Target: RNA polymerase sigma factor 70 region 4 type 2 domain-containing protein, possibly a single domain of it.

Target sequence: MDNCRLQARDWLSRSTRKEFEAIIQEAKLTPRQMEIIELKFIHDLKNYQIAMRIDTSVQTVERDLRQAYNSVKRVLKAVT

Starting nanobody, numbered sequentially along the chain: EVQLVESGGGVVQPGGSLRLSCAASGFSLIFGAVYWYRQAAGIERELIARISTGGRTKYVDSVKGRFTISRDNSENTMYLQMNSLRAEDTGLYYCAKEDYGRGGPPTLIWGQGTLVTVSS

All structures and binding outcomes here come from prediction, and none has been measured.

## Phe31 to Arg

Mutating Phe31 to Arg in the binder's CDR1 makes predicted binding much weaker. The phenyl ring lies against a largely hydrophobic target patch that includes Phe20, Ile24, Met34, Ile37 and Ile42. With arginine, the binder cannot be placed reliably, probably because burying a charge there is costly. The starting design remains the parent sequence.

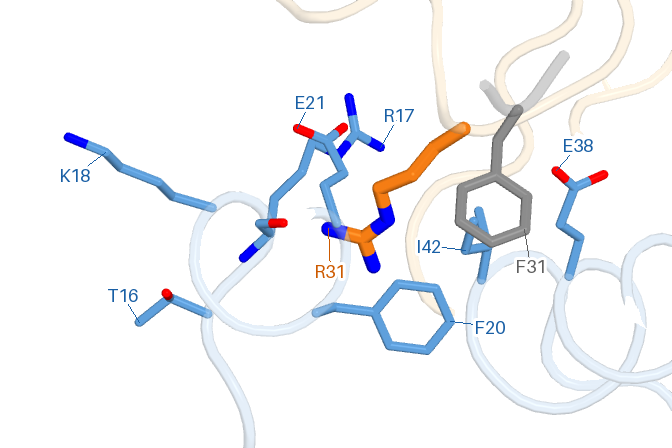
Phe31 to Arg near target Phe20, Glu21, Glu38 and Ile42, with the old side chain gray, the new one orange and target residues blue. In every panel, a dashed line is a polar contact in that particular model; the text follows the consensus of the predictions, so the two can differ.

## Gly32 to Lys, Arg102 to Gln

Gly32 to Lys in CDR1 and Arg102 to Gln in CDR3 together give a large predicted loss. In the parent sequence, the glycine backbone hydrogen-bonds to target Glu38, while the arginine bonds to the backbone of target Leu12 and rests against Arg17 and Phe20. The mutant has no dependable binding geometry, and either mutation could be responsible. Neither is kept.

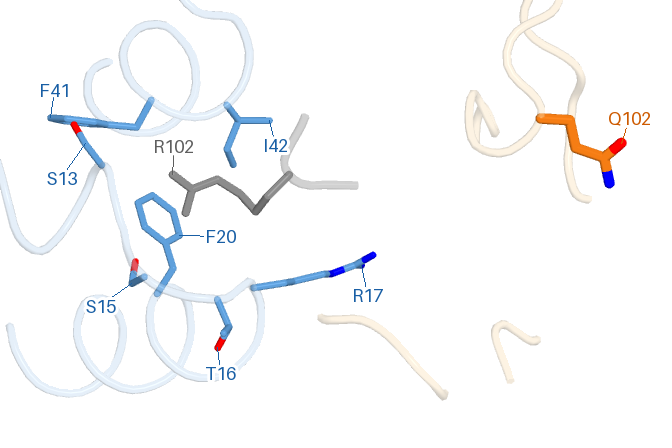
Arg102 to Gln, overlaid on the parent's pose, near target Arg17, Phe20 and Phe41.

## Ser52 to Tyr, Gly54 to Asn

With Ser52 to Tyr and Gly54 to Asn, both in CDR2, predicted affinity is lower. The serine and the glycine backbone each hydrogen-bond to target Glu35. Larger side chains may crowd that arrangement, although the mutant's placement is too uncertain to show it. The parent sequence stays.

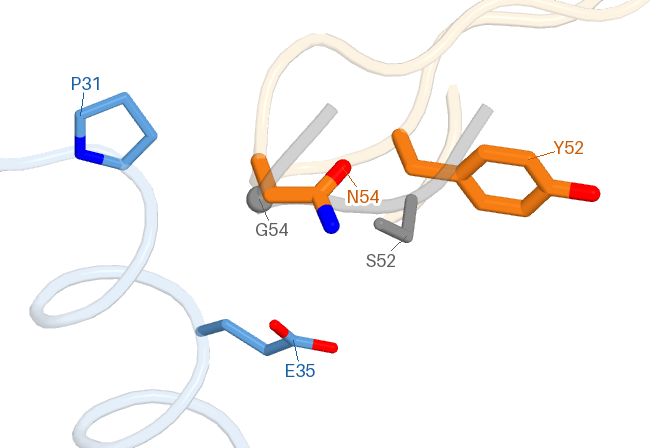
Ser52 to Tyr and Gly54 to Asn beside target Pro31 and Glu35.

## Tyr100 to Lys

Tyr100 to Lys in CDR3 comes out ahead in the prediction. Lysine keeps the backbone hydrogen bond to target Arg17 and the contact with Ile42, and it also reaches His43. That added packing by a long, flexible side chain may explain the gain, even though binder Asp99 loses its salt bridge to target Arg17. This mutant becomes the parent sequence.

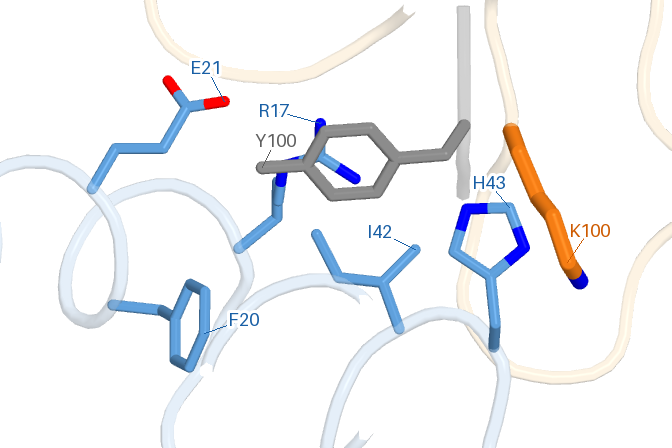
Tyr100 to Lys with target Arg17, Ile42 and His43.

## Gly54 to Ser

The predicted effect of Gly54 to Ser is strongly negative. Glycine offers its backbone to target Glu35, and even this small addition leaves the complex without a reliable model. The CDR2 turn may need a backbone shape that glycine adopts most easily, so the binder's Gly54 is likely hard to replace. It is retained.

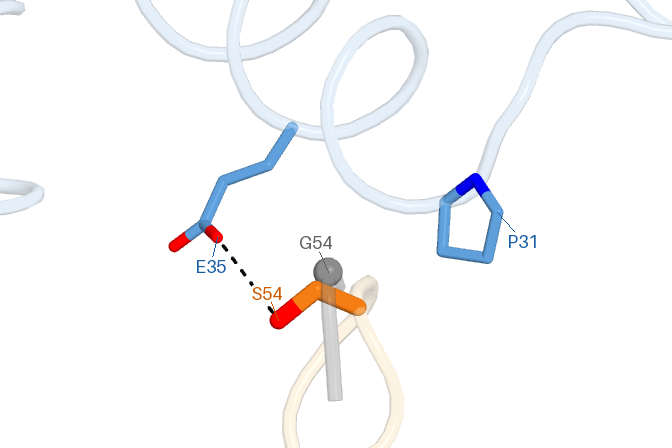
Gly54 to Ser next to target Pro31 and Glu35.

## Phe31 to Tyr, Gly32 to Tyr

Combining Phe31 to Tyr with Gly32 to Tyr leaves predicted binding far weaker. The parent's hydrophobic packing around target Phe20 and its backbone bond to Glu38 give way to an uncertain placement. A buried hydroxyl at binder position 31, a bulky ring at 32, or both could be the cause. Both mutations are dropped.

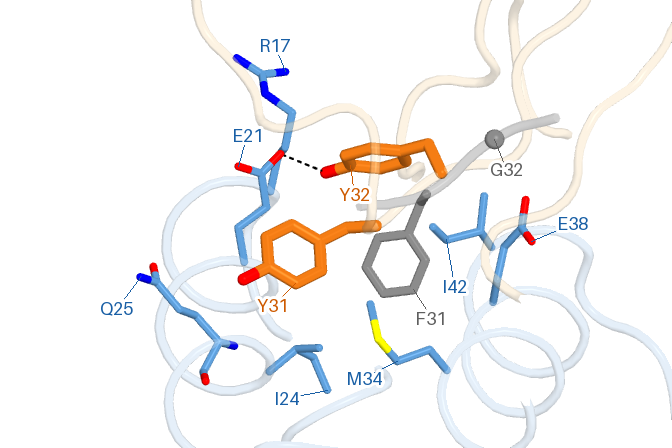
Phe31 to Tyr and Gly32 to Tyr among target Ile24, Met34, Glu38 and Ile42.

## Ser28 to Gly

Ser28 to Gly in CDR1 leaves predicted affinity essentially unchanged. Serine only grazes target Glu21 and Gln25, and glycine still brushes Glu21, so there seems little to lose. Elsewhere, binder Phe27 picks up target Lys18, while binder Thr53 stops packing against target Glu38. The parent sequence keeps its serine.

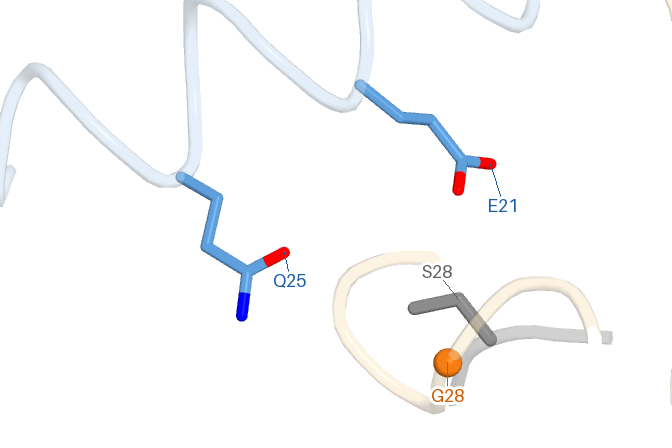
Ser28 to Gly near target Glu21 and Gln25.

## Ser28 to Arg

Changing Ser28 to Arg brings a predicted loss. Arginine turns a glancing contact into a hydrogen bond with target Gln25, so the contacts do not explain the result. An exposed hydrogen bond competes with water and often contributes little. The mutation is not carried forward.

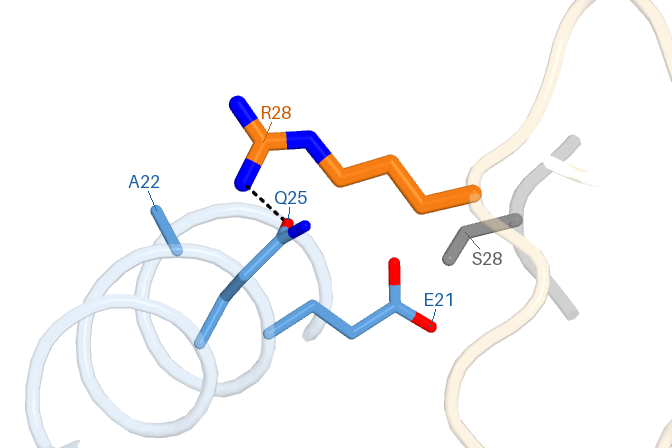
Ser28 to Arg alongside target Glu21, Ala22 and Gln25.

## Gly101 to Phe

For Gly101 to Phe in CDR3, predicted binding is stronger. Glycine hardly reaches the target, whereas the ring settles against Thr16, Arg17, Phe20 and Ile42, probably burying surface that was poorly covered. Binder Asp99 regains its salt bridge to target Arg17, while binder Lys100 loses its backbone bond to that residue. Phe101 joins the parent sequence.

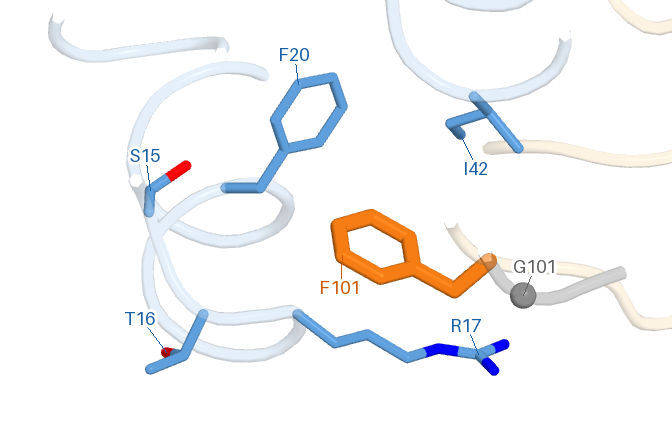
Gly101 to Phe with target Thr16, Arg17, Phe20 and Ile42.

## Phe31 to Leu, Ser52 to Thr

The mutant carrying Phe31 to Leu and Ser52 to Thr has higher predicted affinity. Leucine retains only target Phe20 from the ring's broad set of contacts, and threonine preserves the hydrogen bond to target Glu35. Binder Lys97 is no longer close to the like charge of target Arg17, but binder Thr53 loses packing against target Glu38. These contacts do not clearly explain the gain, and neither mutation can be credited alone. Both are kept.

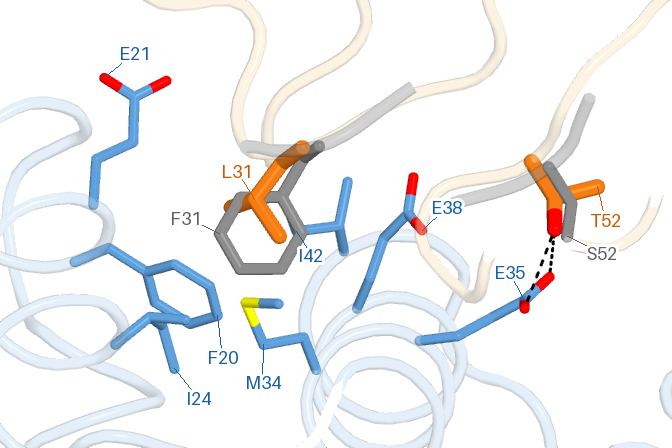
Phe31 to Leu and Ser52 to Thr near target Phe20, Met34, Glu35 and Glu38.

## Lys100 to Tyr, Phe101 to Ser

Lys100 to Tyr paired with Phe101 to Ser comes out behind in the prediction. Tyrosine touches target Arg17 and Ile42 and makes a backbone bond to Arg17, but lacks lysine's contact with His43. Serine holds none of the ring's contacts, and binder Arg102 loses packing against target Ser13. Reduced CDR3 packing is a plausible cause, and the parent sequence stands.

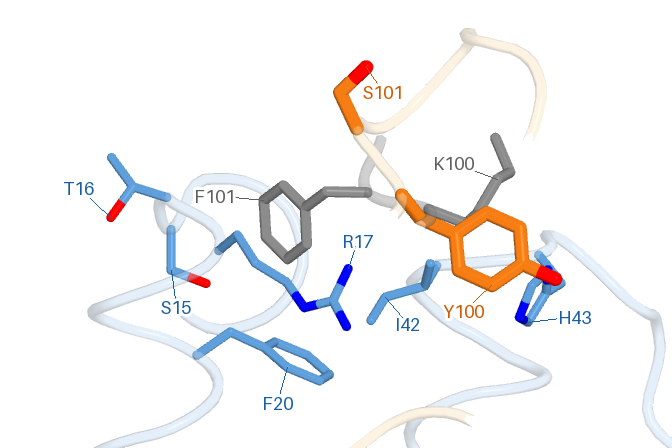
Lys100 to Tyr and Phe101 to Ser facing target Arg17, Phe20, Ile42 and His43.

## Thr52 to Glu

Thr52 to Glu has a negative predicted effect. A hydrogen-bond partner for target Glu35 is replaced by a carboxylate close to that same acid, and the two probably repel. Threonine stays.

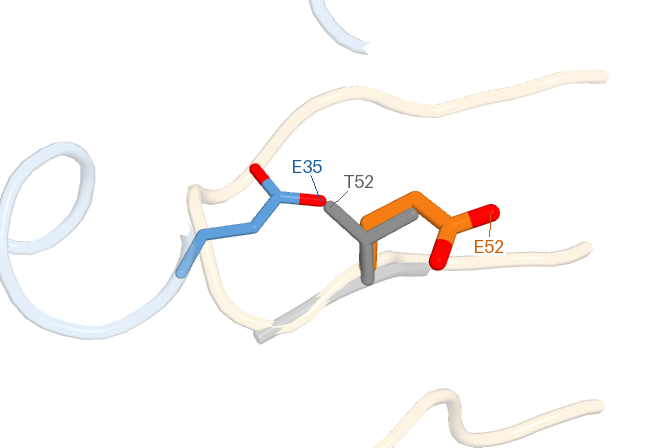
Thr52 to Glu beside target Glu35.

## Ile30 to Val, Asp99 to Pro

With Ile30 to Val in CDR1 and Asp99 to Pro in CDR3, predicted affinity is much lower. The shorter valine keeps target Glu21 and Gln25 but misses Met34. Proline trades the salt bridge to target Arg17 for a backbone hydrogen bond. Binder Lys100 and Arg102 also lose contacts, suggesting a reshaped loop. The share of each mutation is unknown, and both are discarded.

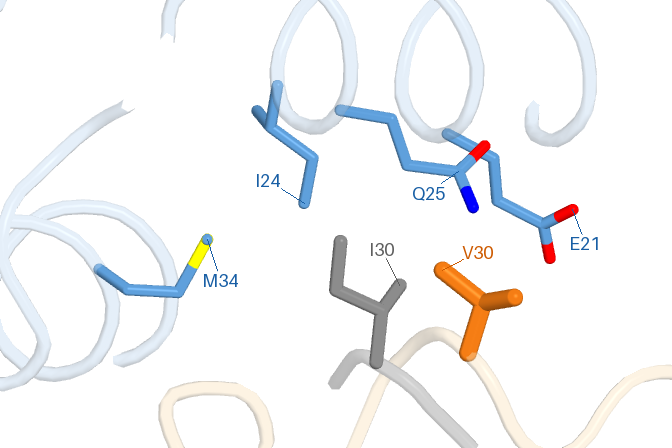
Ile30 to Val with target Glu21, Ile24, Gln25 and Met34.

## Lys100 to Tyr, Phe101 to Gly

Lys100 to Tyr and Phe101 to Gly, which restore the starting residues, produce a large predicted loss. Tyrosine still meets target Ile42 and His43 and adds a backbone bond to Arg17, but glycine makes no lasting contact. Binder Lys97 also comes near target Arg17 again. The loss exceeds that of the Tyr100 and Ser101 mutant, perhaps because glycine loosens the loop as well as removing the ring. The parent sequence is unchanged.

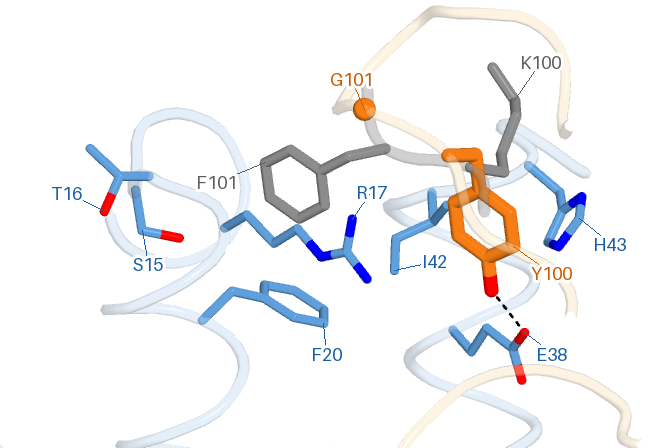
Lys100 to Tyr and Phe101 to Gly near target Arg17, Phe20, Ile42 and His43.

## Gly104 to Gln

Gly104 to Gln in CDR3 comes out about level in the prediction. Glutamine adds a hydrogen bond to target Arg17 where glycine has no stable contact. Binder Ile30 gains target Ile24, while binder Lys100 loses target Ile42, so the changes may offset one another. The mutation is not adopted.

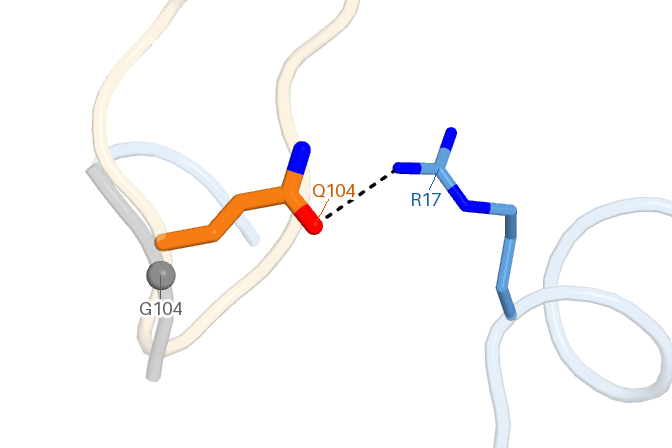
Gly104 to Gln next to target Arg17.

## Gly55 to His, Glu98 to Asn

Gly55 to His in CDR2 and Glu98 to Asn in CDR3 have a roughly neutral predicted effect. Glycine only skims target Glu35, whereas histidine lies against Pro31, and asparagine removes a negative charge near target Glu38. Binder Ile30 also reaches target Ile24. Possibly balancing this, binder Lys97 approaches target Arg17 and binder Lys100 leaves target Ile42. Neither mutation is retained.

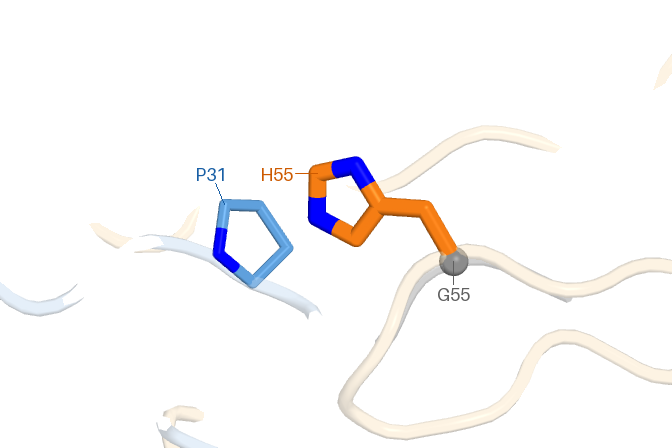
Gly55 to His beside target Pro31.

## Ala33 to Ser

After Ala33 to Ser in CDR1, predicted binding is about the same. Neither residue makes a persistent contact with the target, so the added hydroxyl apparently has no partner there. Alanine remains in the parent sequence.

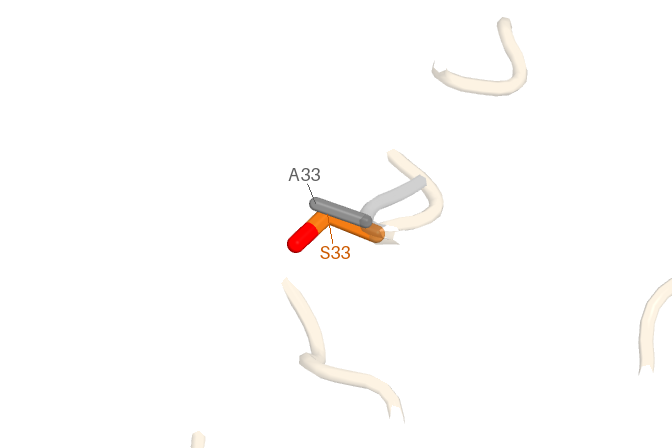
Ala33 to Ser, with no target residue near enough to draw.

## Val34 to Leu, Gly55 to Leu

Val34 to Leu in CDR1 and Gly55 to Leu in CDR2 yield a predicted gain. Binder position 34 has no steady target contact before or after, while Leu55 adds nonpolar packing against target Pro31. Binder Ile30 gains target Ile24, though binder Lys97 again sits near target Arg17. Covering the proline may help, but an indirect contribution from Leu34 cannot be excluded. Both mutations enter the parent sequence.

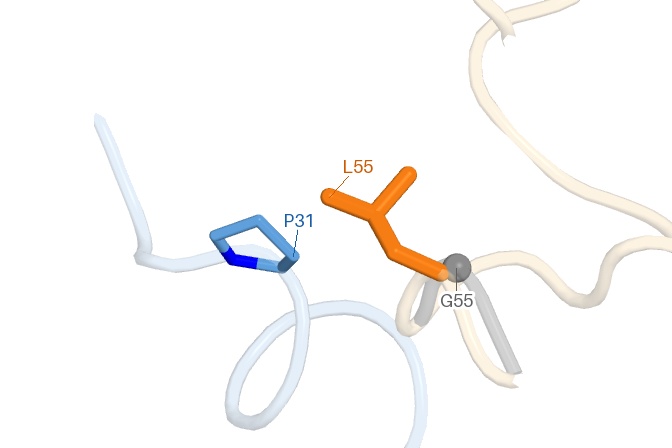
Gly55 to Leu beside target Pro31.

## Gly54 to Tyr

Gly54 to Tyr falls far behind in the prediction. Tyrosine keeps the backbone bond to target Glu35 and adds packing against target Pro31, Arg32, Glu35 and Ile54, while binder Arg102 loses packing against target Ser13. The contacts do not account for so large a loss. As with serine here, strain in the turn is a possible reason, and glycine is kept.

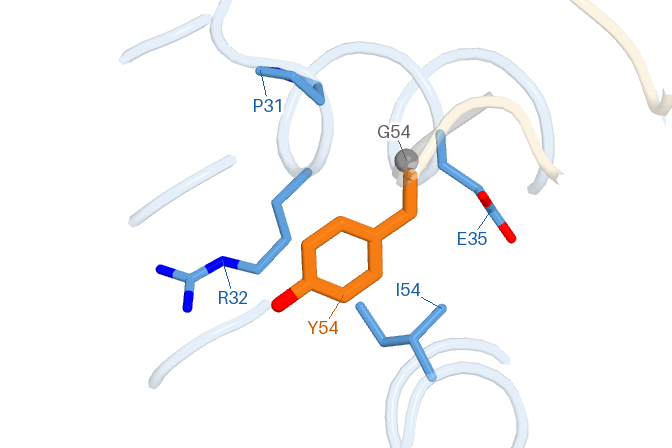
Gly54 to Tyr among target Pro31, Arg32, Glu35 and Ile54.

## The resulting design

The best design overall carries Phe31 to Leu, Val34 to Leu, Ser52 to Thr, Gly55 to Leu, Tyr100 to Lys and Gly101 to Phe. Its predicted binding is much stronger than that of the starting nanobody, and its interface is modelled with confidence.

Final sequence: EVQLVESGGGVVQPGGSLRLSCAASGFSLILGALYWYRQAAGIERELIARITTGLRTKYVDSVKGRFTISRDNSENTMYLQMNSLRAEDTGLYYCAKEDKFRGGPPTLIWGQGTLVTVSS

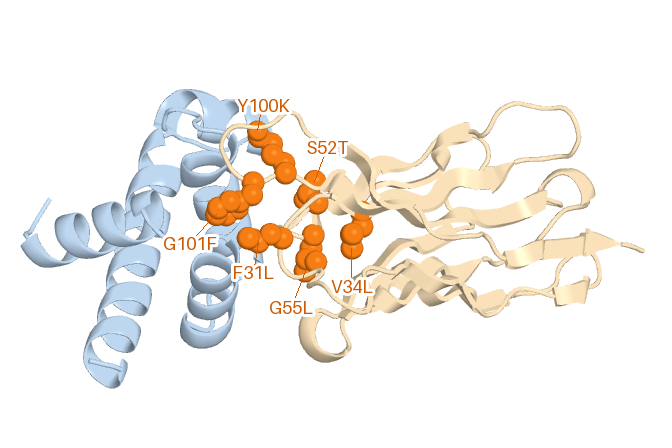
The whole final complex, with the target pale blue, the binder pale orange and side chains that differ from the start as orange spheres.

## What this target wants from a binder

The predictions favor hydrogen-bond donors around the target's acidic Glu35 and Glu38. Binder Thr52, the Gly54 backbone and a salt bridge from Arg56 engage the first, while binder Thr53 and the Gly32 backbone engage the second. A small hydroxyl side chain suits position 52, and glycine is preferred over every replacement tried at 54.

They also favor nonpolar cover along the target's helices. Binder Ile30 reaches target Ile24 and Met34, binder Leu31 meets target Phe20, and an aromatic ring at binder position 101 spans target Thr16, Arg17, Phe20 and Ile42. Binder Leu55 over target Pro31 is favored when paired with binder Leu34. In the rest of CDR3, Asp99 pairs with target Arg17, Lys100 lies along target Ile42 and His43, and Arg102 bonds to the target backbone at Leu12, Ser15 and Phe41.

In the binder, the predictions argue against arginine at 28 or 31, glutamate at 52, and combinations that enlarge Gly32, remove the Phe101 ring or pair Val30 with Pro99. Gly28, Ser33 and Gln104 make little difference. Added contacts alone are a poor guide, since Arg28 and Tyr54 each make new ones and still lower predicted affinity.